# Substitutions in a minibinder against Dictyostelium calcium-binding protein E

The starting design was a 94-residue, four-helix minibinder, modelled with its second helix lying along calcium-binding protein E from Dictyostelium discoideum.

Target sequence: MSKVEAQIEKIFTSFDKDGDGNLSWDEVFSRMSSNSNIKDPLAATKSMFDHYNRDADTENLSIQEIREVLMSKKIKQDLIRTEKALRSKVKDFRKKYDTDNDGVVTFDEMYQLYLKDPDFDEEDDELSAEEREKAKCRRAKSSCRYFFSAVDKDKNDKLSYLEIHEYLKKHPEFDLGPSQ

Starting binder: SSEELEEEYKEYDPEVVEHVIKERKKIIRMPLPGLVFLLLAGFDDFKDVEDLINIIKQMFEDFIEEIFGDDKLLAKLGREVAKEEIEFAKTFLR

Backbone model:
Amino acid sequence: MSKVEAQIEKIFTSFDKDGDGNLSWDEVFSRMSSNSNIKDPLAATKSMFDHYNRDADTENLSIQEIREVLMSKKIKQDLIRTEKALRSKVKDFRKKYDTDNDGVVTFDEMYQLYLKDPDFDEEDDELSAEEREKAKCRRAKSSCRYFFSAVDKDKNDKLSYLEIHEYLKKHPEFDLGPSQ
Amino acid sequence: SSEELEEEYKEYDPEVVEHVIKERKKIIRMPLPGLVFLLLAGFDDFKDVEDLINIIKQMFEDFIEEIFGDDKLLAKLGREVAKEEIEFAKTFLR
């Protein structure tokens, strides 16, 4: 039991007279009103309920809900690990695609690397070598255009690292593909 | 450590670094405002507002150390956010 958990449980024990695991709005307001140092108990009570009452009963706060908000240490540690992984992905993206290191990834820079990715190869043996190369180029260009459509918000065919960062944050499944 | 994180961020555009820090502050702000009001509701009356503020400060330090103490950057940002939340809490006090 952490020091914070122990203090929180102590406070909840003092409030939860019937042991039902809930804090009513009236109980919280009564405590806020009894404290002579609080000049606006109504506003303080409302702020507490607005913060903790996430899609739950607006007349009661669940001790379990409050505990989950305060004790989300695992979620926060997972966010820390995810953030370090995201920074590594953005660094790897920059290393792979920003070939002149100017802080911007252009459509042409990214498209040229897509052309080197065997995932875009056409494998239809009935097509000539020329037809297979044209199919590869169309597939690579369409895929690159799709990516830019999702990421390039100002549509200038240039990706800032902020745009890349936001996209990679929302798409943890994104794979940079085979190593170059 | 904050030194390790600073090394990682040296290669990024300053705008990206600032954005990442702002996003981390949002995560930290999720639990802290609630803790202020839980503490206000859970403590008996105080003879002195300064004593109440000092108790709130200590509870924030305990919370930050418990939850974020293993990441020096997050702990530092948590203390910055806690400072802001303490000033907000004062607006509810006499």

At the center, binder G34, F37, L38 and L40 met a largely hydrophobic target surface that included I8, I11, M32, M48 and Y52. On one flank, the binder's N-terminal portion reached target R87 and the helix around Y161; on the other, its C-terminus ran along target loop S36–K39. All structures and outcomes here came from computation, not from experiments.

## Mutant 1: V49->A, Q58->E, R94->N

In simulations of the complex, this mutant was predicted to bind far more favorably than the starting design. Binder Q58 had lacked a steady partner, whereas E58 formed a salt bridge with target K3. The smaller A49 added a backbone hydrogen bond to target N37, and N94 preserved the hydrogen bonds to target S36 and N37.

Charge pairing and a closer fit to the loop plausibly helped, though no substitution was isolated. All three were carried forward, making this the incumbent.

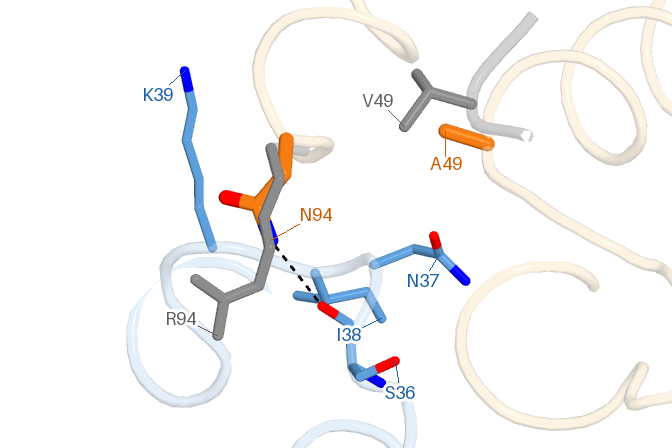
R94->N and V49->A beside target S36–K39, with old side chains gray, new ones orange and target residues blue. Only one of the repeated predictions is pictured each time, with dashes for its possible hydrogen bonds; a bond that most other predictions lack is treated as absent in the text.

## Mutant 2: H19->Y, F37->Y, A41->V, D48->S

Set against the incumbent, this mutant was predicted to bind about the same. Binder Y19 hydrogen-bonded to target H165, Y37 kept phenylalanine's partners, and V41 extended alanine's packing to target R31 and M48. Binder L38 lost target F12, however, so gains and losses may have cancelled. The incumbent stayed.

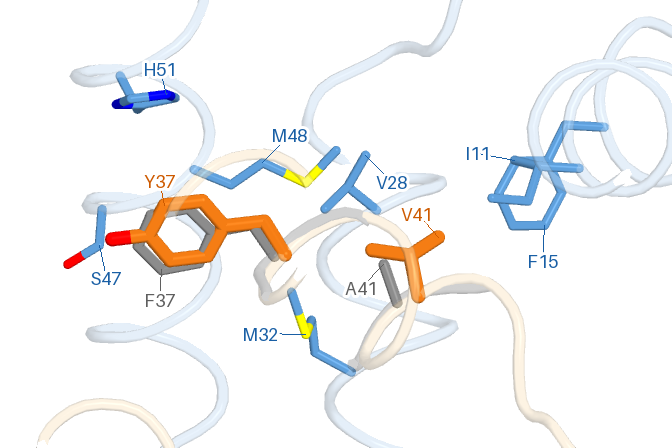
A41->V and F37->Y near target F15, M32, M48 and H51.

## Mutant 3: H19->F, P31->E, F43->N, D62->L

With these substitutions, modelled binding appeared greatly diminished, and none was kept. Binder P31 had rested on target L70, while E31 lay against target I75 and L79. A carboxylate among hydrocarbon side chains is costly to desolvate, which makes it one suspect. Binder F19 retained histidine's partners, N43 grazed target N35, and L62 added target K3. Elsewhere, binder R24 lost a salt bridge to target E83.

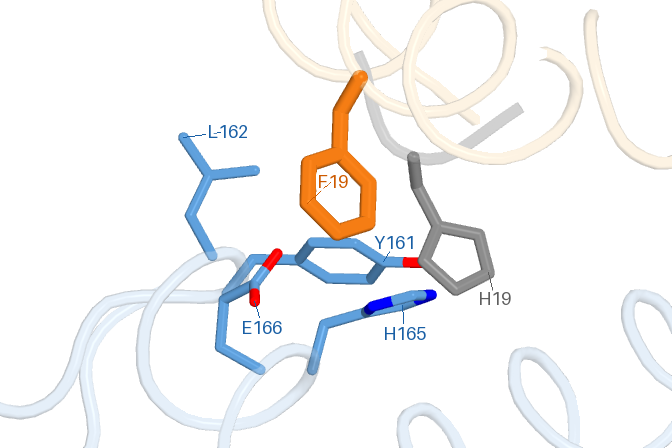
H19->F near target Y161, L162 and H165, with the old binder superposed on the new pose.

## Mutant 4: G34->S, D70->G, K72->E

Introduced together, these substitutions severely impaired predicted binding and were dropped. Binder G70 gave up aspartate's salt bridge with target K76. S34 still hydrogen-bonded to target H51 and Y52, but inserted a side chain against target Y52 and L70. Binder position 72 had no steady contact either way. Crowding, lost charge pairing or a looser loop could each have contributed.

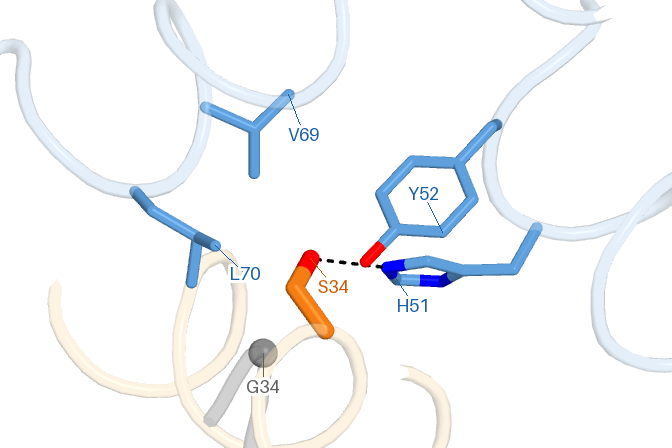
G34->S beside target H51, Y52 and L70.

## Mutant 5: M30->H, P33->R, D48->S, D62->A

In the simulated complex, this mutant was predicted to bind slightly more favorably than the incumbent. Binder H30 kept the backbone hydrogen bond to target H51 and traded packing against target I75 for H51 and V69. R33 leaned on target H51 as proline had, while S48 and A62 made only glancing contact. A snugger fit around the target histidine may explain the gain. All four entered the incumbent.

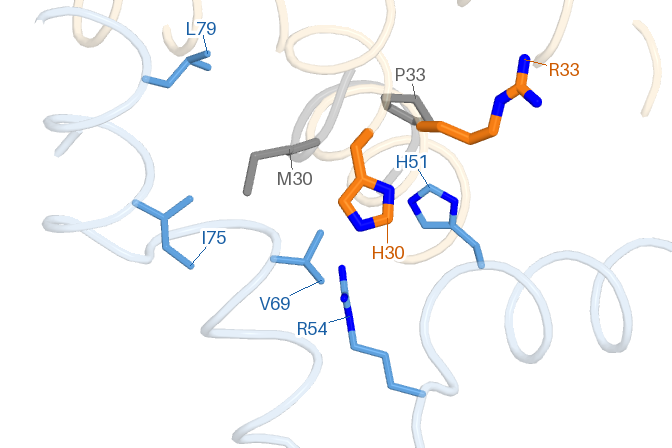
M30->H and P33->R near target H51, V69 and I75.

## Mutant 6: Y9->L, E11->D, D13->P

Between this mutant and the incumbent, predicted binding was about level. Binder L9 lost tyrosine's hydrogen bond to target R87. P13 exchanged a salt bridge with target R94 for packing against target Y161, while D11 paired with target K91. One salt bridge perhaps stood in for the other, and nothing was adopted.

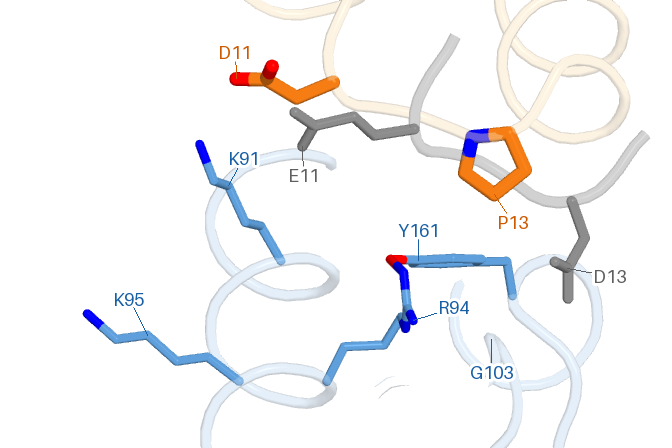
E11->D and D13->P near target K91, R94 and Y161.

## Mutant 7: Y9->L, D44->S, D71->H

In the presence of these substitutions, computed binding appeared essentially unaffected. Binder L9 touched target R87 without the hydrogen bond, S44 stayed marginal, and H71 reached target I80. These looked like minor exchanges at the rim, and the incumbent held.

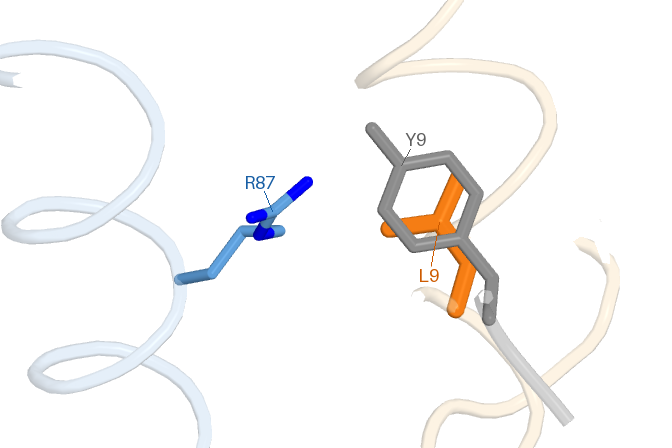
Y9->L beside target R87, with the old binder overlaid on the new pose.

## Mutant 8: D13->P, F37->L, D71->H

When placed in the binder, this set had no appreciable effect on predicted binding and was not retained. Binder L37 covered target S47, M48 and H51 just as phenylalanine had, suggesting that the site did not require an aromatic ring. P13 again traded a salt bridge for packing, and H71 found no steady partner.

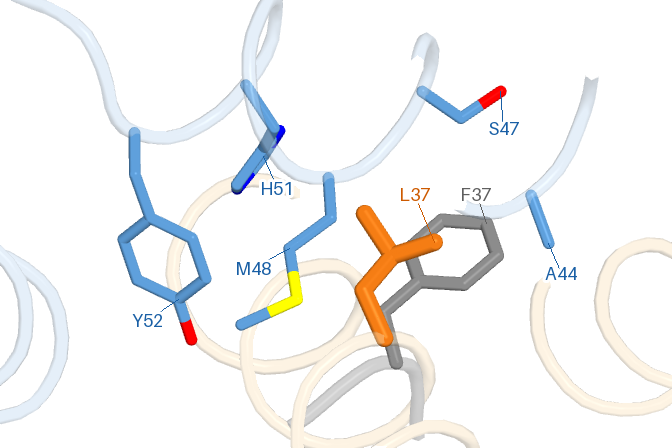
F37->L against target S47, M48 and H51.

## Mutant 9: G34->S, A41->L, M59->F

This mutant was modelled as binding about as favorably as the incumbent, which remained. Binder L41 reached beyond target F15 and M32 to V28, R31 and M48, while F59 kept methionine's partners. S34 again hydrogen-bonded to target H51 and Y52. Serine was thus tolerable in this setting: either the other changes offset its cost, or it had not been the main problem in mutant 4.

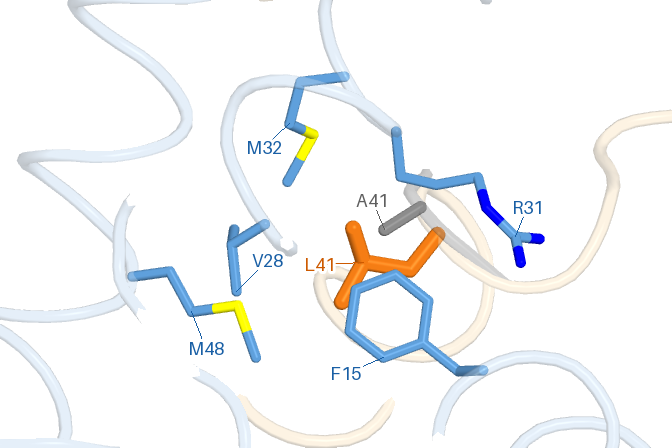
A41->L among target F15, V28, R31, M32 and M48.

## Mutant 10: F43->N, I55->F, D71->H

Compared with the incumbent, this mutant was predicted to bind slightly tighter. Binder F43 had only brushed target Q7; N43 hydrogen-bonded to it and made a backbone hydrogen bond to target N35. F55 also reached target Q7, and H71 skimmed target K76 and I80.

Asparagine seemed suited to this polar edge, although it had not made those bonds in mutant 3, so any benefit probably depended on context. All three substitutions were carried forward.

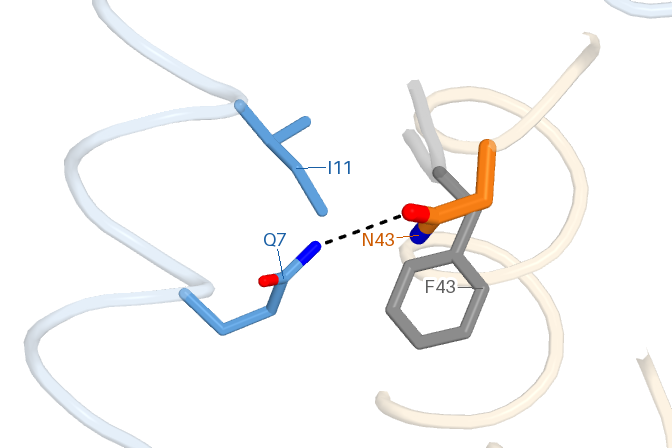
F43->N near target Q7 and I11.

## Mutant 11: Y9->L, I27->V, I67->L

With these three present, modelled binding looked about unchanged. Binder L9 lost steady contact with target R87, V27 still met target L79, and L67 gained a backbone hydrogen bond to target K76. A third neutral result involving Y9->L suggested that the tyrosine was dispensable. The incumbent stood.

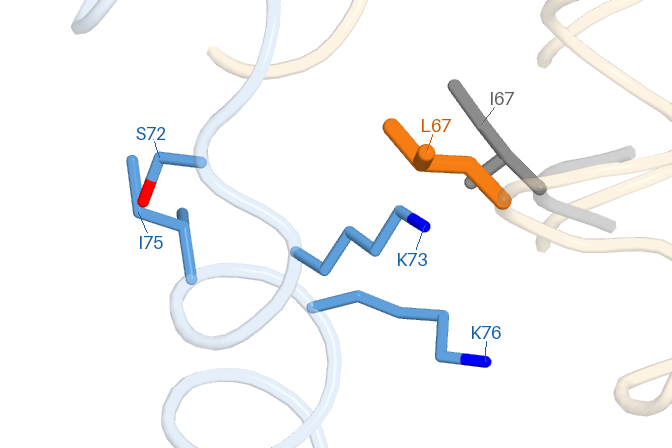
I67->L beside target S72, K73, I75 and K76.

## Mutant 12: H30->S, L38->V, F92->Q

Introducing these substitutions made little difference to predicted binding, so they were set aside. Binder S30 and Q92 shed packing but kept their backbone hydrogen bonds to target H51 and K39, respectively. V38 held target I11 while exchanging target I8 and F12 for Q7 and Y52. The surviving backbone bonds may explain the tolerance.

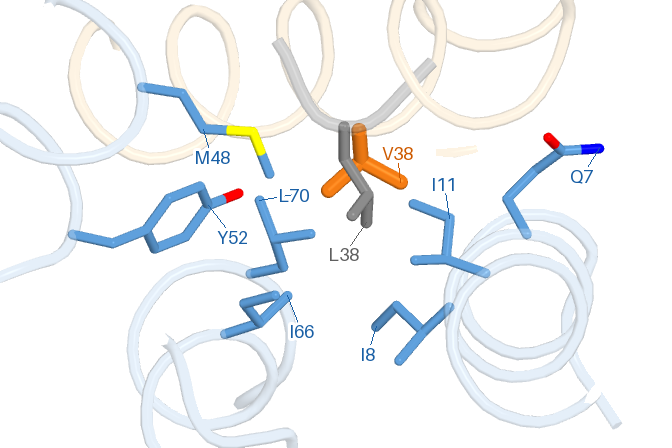
L38->V near target Q7, I8, I11 and Y52.

## Mutant 13: R24->V, H30->L, G34->I

In the modelled complex, this mutant was predicted to bind less favorably than the incumbent, and it was discarded. Binder V24 still met target L79, but L30 and I34 both lost their hydrogen bonds to target H51 and sat against target Y52. Binder F37 also lost target H51, and L38 lost target I11. A branched side chain replacing glycine may have displaced this central stretch, though L30 could share the blame.

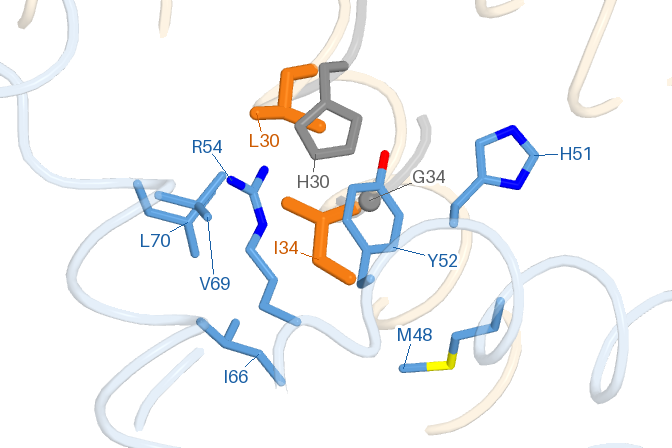
G34->I and H30->L near target H51, Y52, V69 and L70.

## Mutant 14: L39->P, K47->Y, F92->Y, L93->S

Relative to the incumbent, this mutant was predicted to bind more weakly, and it was not kept. Binder S93 lost leucine's packing against target N37 and I38, although Y92 added a hydrogen bond to target S47. Binder positions 39 and 47 remained marginal contacts. Proline lacks a backbone NH, so P39 may have disturbed the main binding helix and compounded the lost packing.

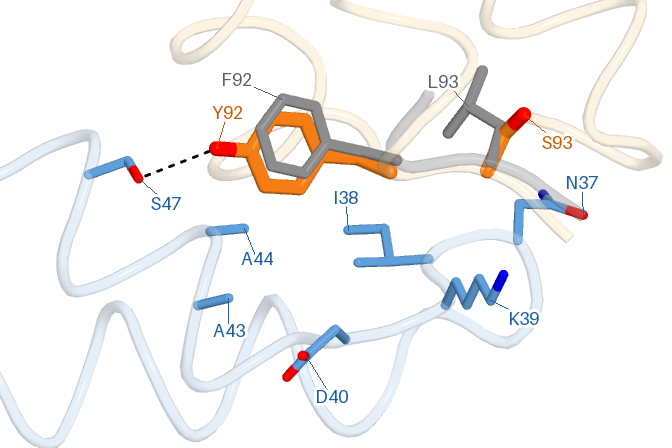
F92->Y and L93->S beside target N37, I38, K39 and S47.

## Mutant 15: I67->Y, F68->W, D70->Q

With this set in place, computed binding appeared largely unaffected, and the incumbent stayed. Binder Y67 gained hydrogen bonds to target E5 and Q77, while W68 and Q70 gave up, respectively, packing and a salt bridge with target K76. The new bonds may have compensated; in any case, losing that bridge was not always costly.

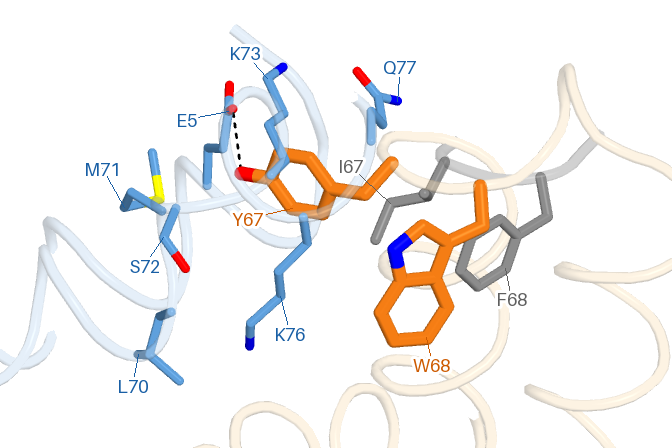
I67->Y and F68->W near target E5, K73, K76 and Q77.

## The final design and what the target wants

Mutant 10 ranked best overall, with predicted binding far better than the start. It carried M30->H, P33->R, F43->N, D48->S, V49->A, I55->F, Q58->E, D62->A, D71->H and R94->N.

Final binder: SSEELEEEYKEYDPEVVEHVIKERKKIIRHPLRGLVFLLLAGNDDFKSAEDLINFIKEMFEAFIEEIFGDHKLLAKLGREVAKEEIEFAKTFLN

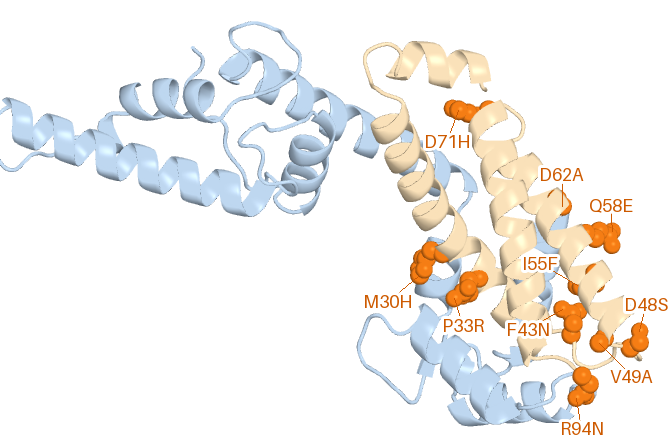
The final complex, with the target pale blue, the binder pale orange and side chains that differ from the start as orange spheres.

The predictions favor a central binder helix with hydrophobic side chains at 37, 38, 40 and 41, a small residue at 34, and backbone hydrogen bonds to target H51 and Y52. Aromatic or aliphatic residues served at binder 37, and extra bulk at 41 brought no evident gain.

Around that core, they favor binder E58 opposite target K3, N43 and F55 near target Q7, H30 beside target H51, and A49, L93 and N94 along target loop S36–K39. Binder positions 9, 13 and 67 appeared permissive.

Because substitutions came in groups, these preferences are inferences, as are the things to avoid: a negative charge at binder 31, branched bulk at 34, proline at 39, a small polar residue at 93, and the combination of S34, G70 and E72.